Biochemist: The target is the ATP synthase gamma chain from Lachnospiraceae.

Target sequence: MANSKEIQERMNGIRDTLKITNAMYLISSSKLRKARKNQQLVEDYFQTICNTIGDILNHMPQMEHIYLESAGQEKKGRSRRAYIVITADKGLAGAYNLNVIKLAEQEIEKYPDAKLFVIGQIGKHYFEEKNIPIEEGFLYSSQNPSLQRARNITVEVLEQFHEGRIDEVFILYTKMKNALQSEAVMMQLLPLSREQFRKRGNESRHTESFFPDARSVFNQIAPITMHGIIFSAMTESWCAELNDRMTAMDGASKSAKEMIAALKLAYNRTRQYSITQEITEVSAGAKAQKKKKARRK

Starting binder sequence: DEQDLLIFMQKFLKKNNGKNLKDLSEDEKEELFQKFVKEAEKNKGSKLSKSEKKDLRKYFKILIILFSDDDDDDDD

Predicted complex (target, then binder):
């Protein structure tokens, strides 16, 4: 059994750790509120753009475009795939990174020649250690997503798409299912889904003028739509990361409090034993002293 | 790393806490923060960016609050 001083030192160490976990929780909570606010601020803008794509596709259902999936069936055969994988820059977020990394590994097993565009340091280091090829010049943080970063990512991926080096682009990211649960998911960025966007058109005004024509408008807004999709995926992933970190920190704080409570009980027992031992030793010493006096007398 | 940074700040506050942190004026808190920034730059070996200093100030403010409030739990 540790002595009472050792128990107290252990409690103080855990209290210090508890301060750190509480701080990390509060910081993540603050970042989460800001991320959700920023997401809300741009939501109407991107919704309007997506609705405009829907309006164009409802107006010209037969329009073919390199950014659109064919109106017919996708052809069988090898397709040059690219995956944008959104991971964190930091750990201590529960299973957040592992879940999306496992999804990416499953995809690379199916499509070993696929290109991997990794956002965030955790995923980058993971794939490098496993000697899984990644796009080396693709250096983007997952923290505090911005529209400009999403645009830069989009431009870089679109360059390879236009050069014919990739045919399909998917985003592997983390989606919030509800306030408590998240899920690693895959979404297709390119080609854009006709079905997804035509549904949005049914909710839009039908009389918009397309100047100079619908194809020209589509060419102008499709890249903006892709910026928005990537920004949305990055922001939802950022929110999920922060939520998972808050959950992990809350669990660590609760465990620390439980350990402190248990150590307080052990401390009190040890202190009682020490007091009892001292009283016993004082009594035994006094008794021995009385015996010496009695023998002299 | 945020955890390592917070641990470093905690050690700094314990070393430089000559008075109750909740009794410090805003000017005194700012002086303490600037002292921390100098120590962090010395430990890192380079200057901190404006963005880095902004994040440090937020974390430092949170830790001062937590150091000030933990005495309420000790009343048990």
């Amino acid at each position: 059994m540790a002595n009472s001083k050792e128990i107290q030192e252990r409690m103080n160490g855990i209290r210090d750790t508890l301060k750190i976990t509480n701080a990390m929780y509060l910081i993540s909570s603050s970042k989460l509120r800001k991320a959700r606010k920023n997401q809300q601020l741009v939501e109407d803008y991107f919704q309007t753009i997506c609705n405009t794509i829907g309006d164009i596709l409802n107006h010209m259902p037969q329009m073919e475009h390199i950014y659109l999936e064919s109106a017919g069936q996708e052809k069988k055969g090898r397709s040059r795939r690219a995956y944008i994988v959104i991971t964190a820059d930091k750990g201590l977020a529960g299973a957040y990174n592992l879940n999306v990394i496992k999804l990416a590994e499953q995809e690379i097993e199916k499509y070993p020649d696929a290109k991997l565009f990794v956002i965030g340091q955790i995923g980058k280091h993971y794939f490098e250690e496993k000697n899984i090829p990644i796009e080396e010049g693709f250096l983007y943080s997952s923290q505090n997503p911005s529209l400009q970063r999403a645009r830069n990512i989009t431009v870089e991926v679109l360059e390879q798409f236009h050069e014919g080096r990739i045919d399909e682009v998917f985003i592997l990211y983390t989606k919030m299912k509800n306030a408590l649960q998240s899920e690693a998911v895959m979404m297709q960025l390119l080609p854009l889904s006709r079905e997804q966007f035509r549904k949005r058109g049914n909710e839009s005004r039908h009389t918009e003028s397309f100047f100079p024509d619908a194809r020209s408008v589509f060419n102008q807004i499709a890249p903006i739509t892709m910026h928005g999709i990537i920004f949305s995926a990055m922001t939802e992933s950022w929110c999920a990361e922060l939520n998972d970190r808050m959950t992990a920190m809350d669990g660590a704080s609760k465990s620390a409090k439980e350990m402190i409570a248990a150590l307080k009980l052990a401390y009190n027992r040890t202190r009682q034993y020490s007091i009892t031992q001292e009283i016993t030793e004082v009594s035994a010493g006094a008794k021995a002293q009385k015996k010496k006096k009695a023998r002299r007398k | 790393d945020e955890q390592d940074l917070l641990i470093f700040m905690q050690k700094f506050l314990k070393k430089n806490n000559g008075k109750n942190l909740k009794d410090l004026s805003e000017d005194e808190k700012e002086e303490l923060f600037q002292k921390f920034v100098k120590e962090a730059e010395k430990n890192k070996g380079s200057k901190l960016s404006k963005s880095e200093k902004k994040d440090l100030r937020k974390y430092f403010k949170i830790l001062i609050i937590l150091f000030s409030d933990d005495d309420d739990d000790d009343d048990d």

Structural biologist: However plausible they seem, the structures and binding effects here are all computed, not measured.

Biochemist: Is the binder mutant with I7N, Y59K, L63H and D70E expected to bind less well than the starting design?

Structural biologist: Yes, much weaker binding is predicted. Originally, binder I7 in helix 1 rests against target I20. In helix 3, Y59 lies on target I27 and L63 grazes target K19 and A23, while loop residue D70 meets target K19. The mutant cannot be placed reliably on the target. Losing hydrophobic surface may be responsible, but no single mutation can be blamed.

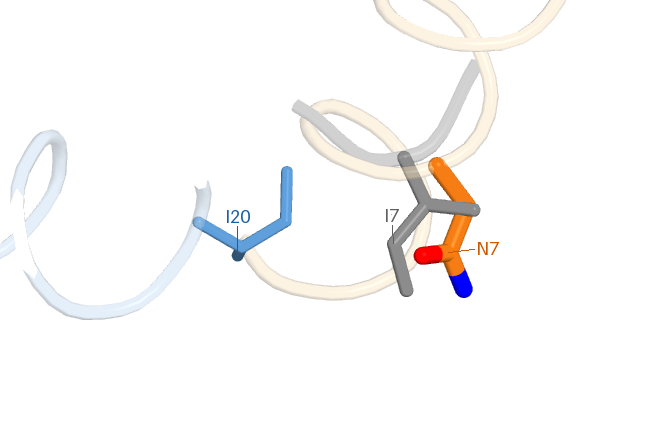
I7N near target I20, with the mutant overlaid on the earlier complex; close-ups show old side chains gray, new ones orange and target residues blue. These views use one predicted model apiece and draw its polar contacts as dashes; only those that persist from model to model count as bonds in the text.

Biochemist: Does I7T alone help or hurt?

Structural biologist: Neither, by prediction. The smaller threonine only brushes target I20, so isoleucine's fuller contact seems dispensable. The starting design remains the running best.

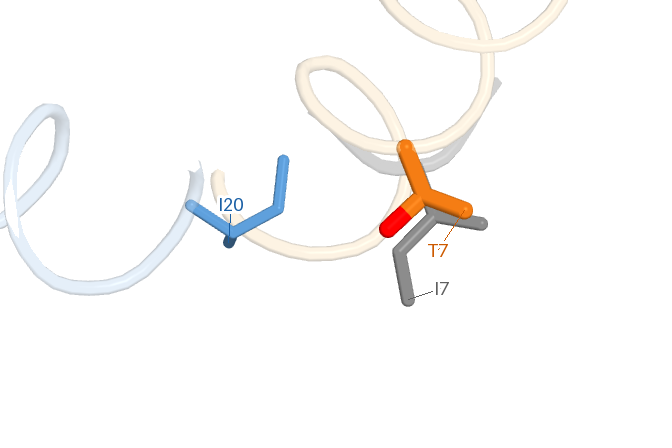
I7T beside target I20.

Biochemist: Is predicted binding lower or higher after Y59R?

Structural biologist: Far lower, in the prediction. The tyrosine ring covers target I27, whereas with arginine no convincing complex emerges. A flexible, charged chain is probably a poor cover for that hydrophobic spot, especially near positive target K31. Y59K could have posed the same problem earlier.

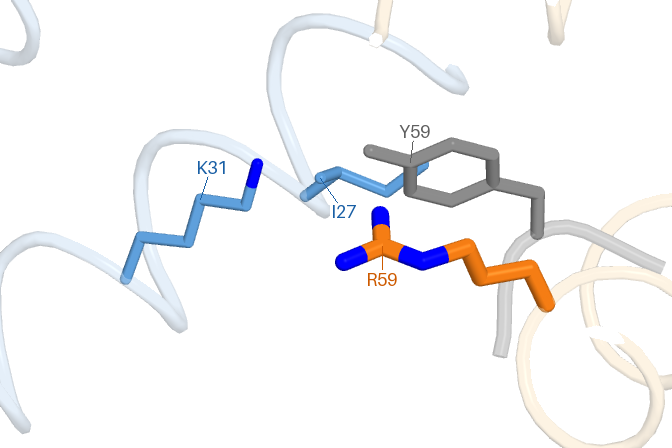
Y59R with target I27 and K31.

Biochemist: Is the L6I mutant expected to bind less well than the running best?

Structural biologist: Yes, weaker binding is predicted. Binder L6, in helix 1, nestles among target I20, A23 and I27, and with isoleucine the binder's placement becomes uncertain. These side chains are equal in size and similarly greasy, so shape probably matters: isoleucine branches closer to the backbone.

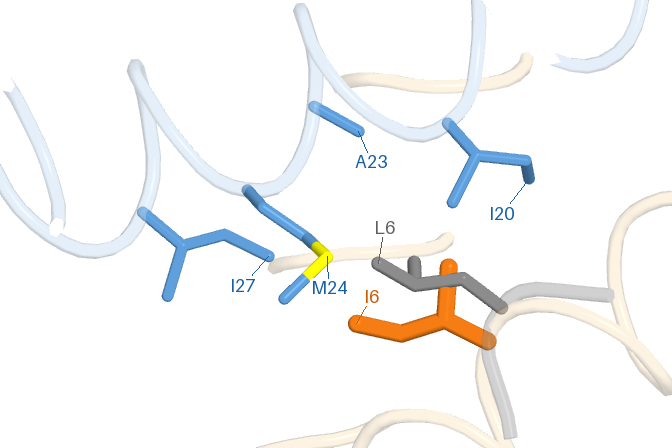
L6I overlaid on the earlier complex, with target I20, A23, M24 and I27.

Biochemist: Does F67M help or hurt?

Structural biologist: It helps greatly in the prediction. Binder F67, in helix 3, leans on target K19, while methionine makes only glancing contact there, so the contacts don't explain the gain. Perhaps a flexible chain is easier to accommodate than a rigid ring. This mutant becomes the running best, and M67 carries forward.

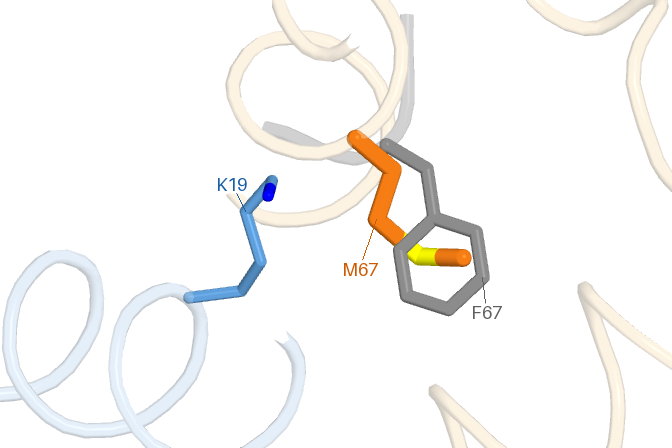
F67M beside target K19.

Biochemist: Is computed binding lower or higher after K14V, K58F, L63M and L66Q together?

Structural biologist: Predicted binding is much lower. In the running best, K14 in helix 1 forms a salt bridge with target D16. In helix 3, K58 hydrogen-bonds to target S30, L63 skims target K19, I20 and A23, and L66 sits against target N22, A23 and L26. The mutant finds no dependable arrangement. Removing a charge pair and making position 66 polar are both plausible costs, but they can't be separated here.

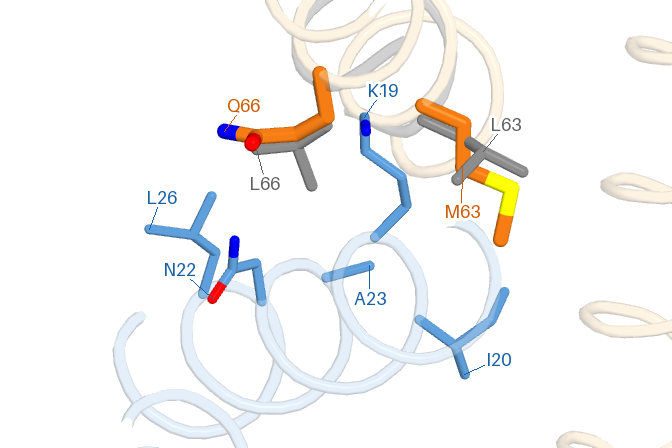
L66Q and L63M overlaid on the earlier complex, with target K19, I20, N22, A23 and L26.

Biochemist: Is the K14H mutant predicted to bind less well than the running best?

Structural biologist: Yes, far weaker binding is expected. Histidine still hydrogen-bonds to target D16, but the salt bridge is gone. Since histidine is shorter than lysine and mostly uncharged at neutral pH, I infer that this position needs a positive charge within reach of the aspartate. Valine lacks that too.

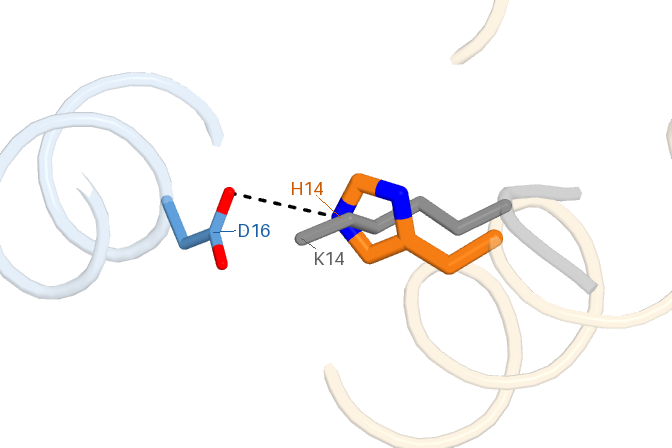
K14H with target D16.

Biochemist: Does combining Q3N, I62M, L66Q and D74L help or hurt?

Structural biologist: It is predicted to hurt badly. In helix 1, N3 keeps glutamine's contact with target M24 and adds target L92. In helix 3, position 62 shifts from target A23 and L26 to L26 and I27, while Q66 hydrogen-bonds to target N22 but leaves A23 and L26. Loop position 74 trades a backbone hydrogen bond to target K264 for contact with target R15. Binder I7 and D70 also lose their hold on target I20 and K19. The new contacts apparently fail to repay the lost packing, though the blame can't be divided.

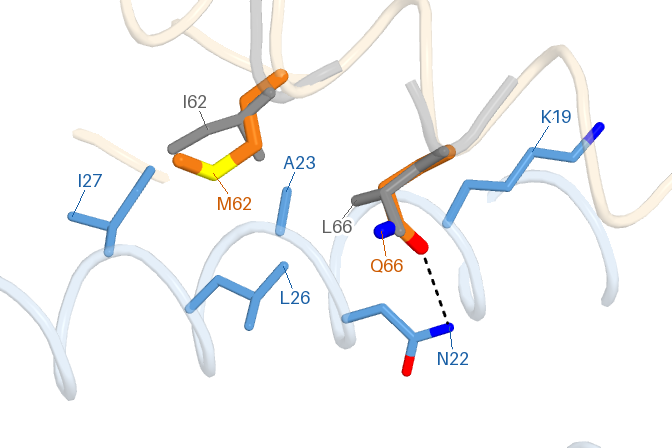
L66Q and I62M with target K19, N22, A23, L26 and I27.

Biochemist: Is modelled binding lower or higher after L6F, Q10R, I62F and L66W?

Structural biologist: Far lower, by prediction, with no credible docking. Binder L6, I62 and L66 all normally touch target A23, and Q10, in helix 1, lies against target D16 and I20 and hydrogen-bonds to the D16 backbone. Every replacement is larger. A tiny alanine lets helices approach closely, so aromatic rings there may force them apart, though none is tested alone.

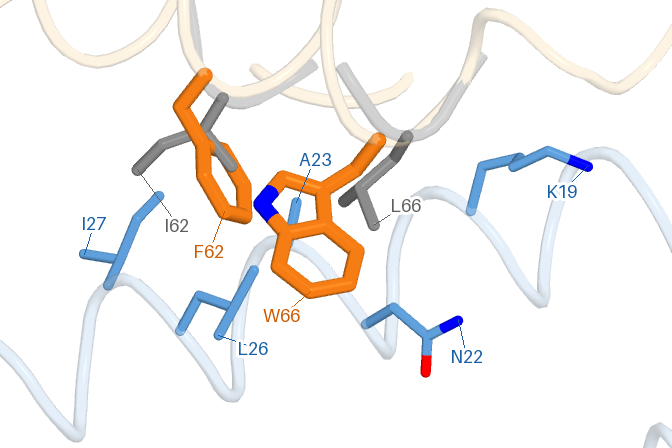
L66W and I62F overlaid on the earlier complex, with target K19, N22, A23, L26 and I27.

Biochemist: Is the mutant with L6D, Y59H, D74N and D75A expected to bind less well than the running best?

Structural biologist: Yes, much weaker binding is predicted, and the binder sits differently. Position 6 leaves target I20, A23 and I27 for G91, and position 59 leaves target I27 for L92. In the loop, N74 loses the bond to target K264, and position 75 has no lasting contact either way. Burying aspartate against hydrophobic residues is costly, which may contribute to the move.

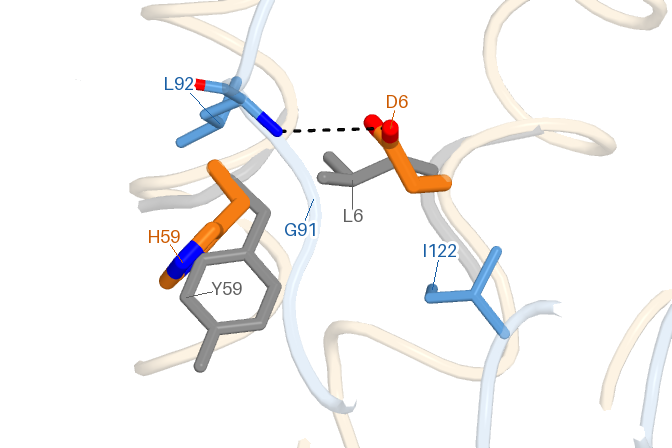
L6D and Y59H with the old binder overlaid on the new arrangement, showing target G91, L92 and I122.

Biochemist: Does Q10N help or hurt?

Structural biologist: It hurts, according to the prediction. Asparagine keeps the amide but is a carbon shorter. It loses the hydrogen bond to the target D16 backbone and only grazes target D16, K19 and I20, which suggests that reach matters here.

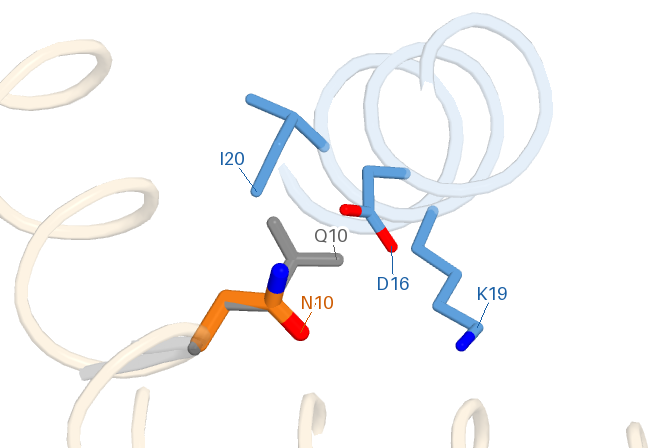
Q10N with target D16, K19 and I20.

Biochemist: Is computed binding lower or higher after D4E, L6F, Q10M and D74A?

Structural biologist: Predicted binding is far lower, and the binder has no well-defined place on the target. D4, in helix 1, has no stable contact to lose, but the mutations disturb L6's hydrophobic seat, Q10's contacts with target D16 and I20, and D74's bond to target K264. L6F is a suspect, since even isoleucine is poorly tolerated there, but it isn't isolated.

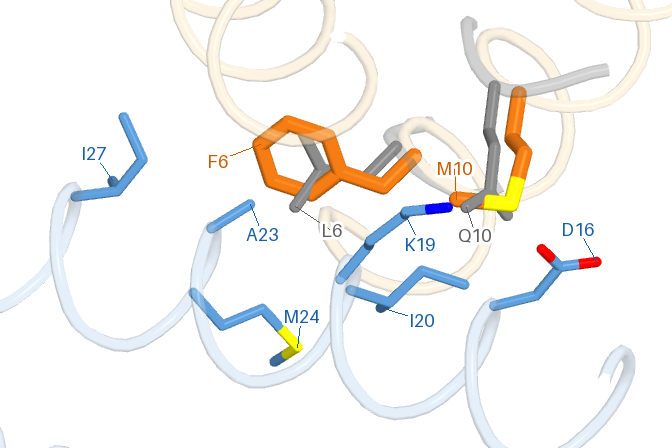
L6F and Q10M with target D16, K19, I20, A23, M24 and I27.

Biochemist: Is the mutant with Q10L, D55E, K58E and L66V expected to bind less well than the running best?

Structural biologist: No, better binding is predicted. L10 gives up glutamine's hydrogen bond but still lies against target D16 and I20, offering the latter a nonpolar partner. E58 replaces the hydrogen bond to target S30 with a salt bridge to target K34. The compact V66 keeps target N22 and A23, exchanging L26 for K19. Position 55, in helix 3, makes no persistent contact before or after. Meanwhile, binder Y59 gains a hydrogen bond to target K31, and I62 reaches target I27.

Charge pairing and a snugger fit may both contribute, but no mutation can claim the credit alone. All four carry forward with M67 in the new running best.

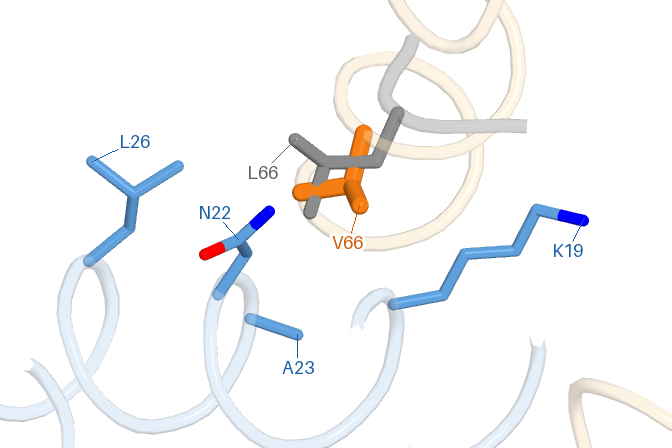
L66V with target K19, N22, A23 and L26.

Biochemist: Does I62T help or hurt?

Structural biologist: Neither; predicted binding is about the same. Threonine, branched like isoleucine and retaining a methyl group, still meets target A23, L26 and I27. A compact branched shape may be enough here. The running best keeps I62.

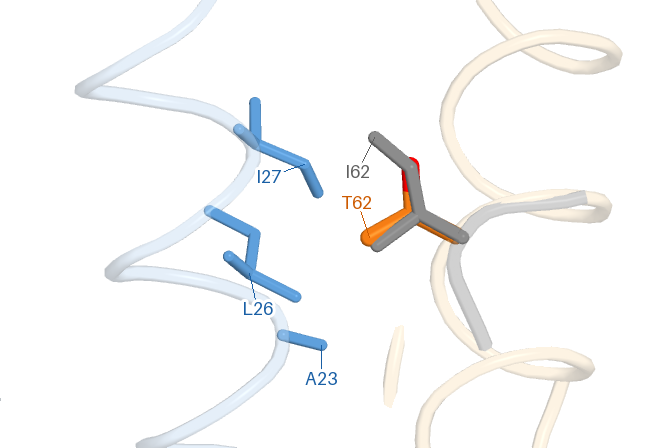
I62T with target A23, L26 and I27.

Biochemist: Is modelled binding lower or higher after D74A?

Structural biologist: Neither; it is predicted to be essentially the same. In the running best, binder D74 now forms a salt bridge with target R15, while alanine makes no lasting contact. A charge pair from a presumably mobile, water-exposed tail may be worth little. D74 stays.

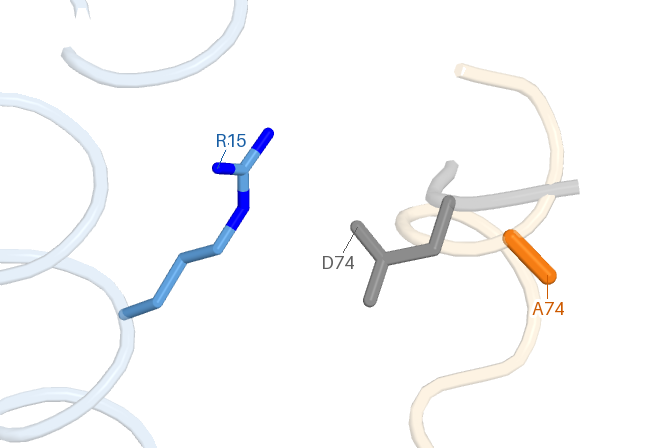
D74A with target R15.

Biochemist: Is the D73E mutant predicted to bind less well than the running best?

Structural biologist: No, comparable binding is expected. This loop position keeps its negative charge, and neither side chain engages the target consistently. The running best is unchanged.

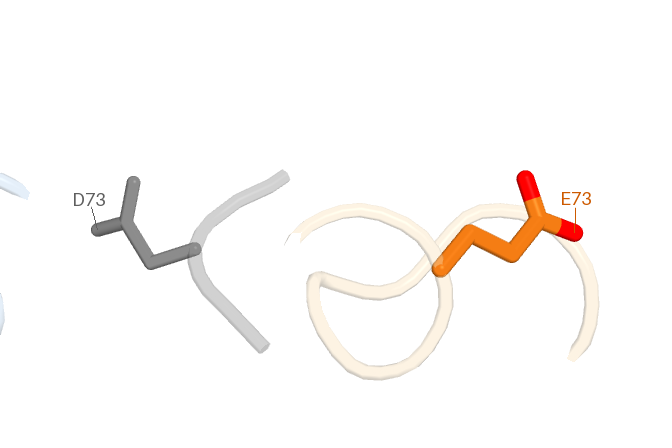
D73E with the old binder overlaid on the new arrangement and no target residue near enough to draw.

Biochemist: Does L10I help or hurt?

Structural biologist: It is predicted to hurt. Isoleucine keeps target I20 but loses leucine's contact with target D16, and binder K14 ends up near the like-charged target K19. As with asparagine, too little bulk far from the backbone may be the trouble, with charge repulsion perhaps adding to it. L10 stays.

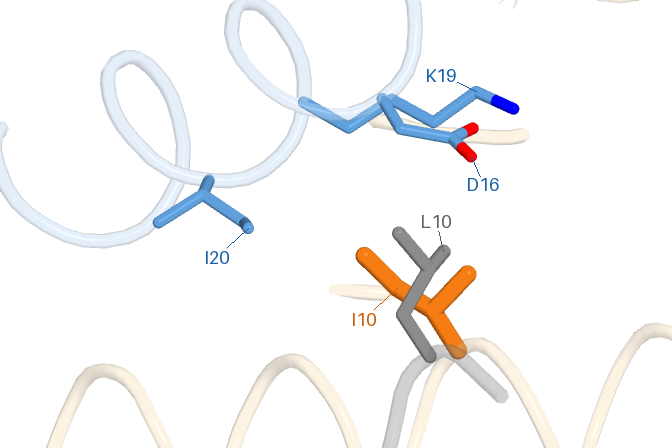
L10I with target D16, K19 and I20.

Biochemist: Which design is best overall?

Structural biologist: The one carrying Q10L, D55E, K58E, L66V and F67M. It has a confidently modelled interface and is predicted to bind far better than the start.

Its sequence: DEQDLLIFMLKFLKKNNGKNLKDLSEDEKEELFQKFVKEAEKNKGSKLSKSEKKELREYFKILIIVMSDDDDDDDD

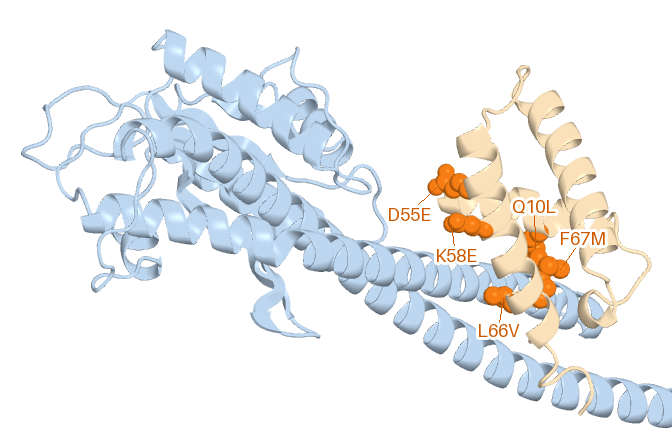
The final complex, with the target pale blue, the binder pale orange and side chains that differ from the start as orange spheres.

Biochemist: So what does this target want from a binder?

Structural biologist: The predictions favor binder helices 1 and 3 covering the hydrophobic stripe of target I20, A23, M24, L26 and I27. They favor leucine at binder position 6, tyrosine at 59, and methionine over phenylalanine at 67. Leucine at 10 and valine at 66 belong to the best combination, though their separate benefits are unproven. Positions 7 and 62 both tolerate threonine.

Around that stripe, they favor complementary charges, most clearly binder K14 against target D16. Binder E58 and E2 also pair with target K34 and K31, without being tested singly, while tail positions 73 and 74 seem to matter little.

The predictions argue against isoleucine at 6 or 10, asparagine at 10, arginine at 59 and losing the positive charge at 14. On the weaker evidence of combined mutations, they also discourage bulky rings around target A23, aspartate at 6 and glutamine at 66.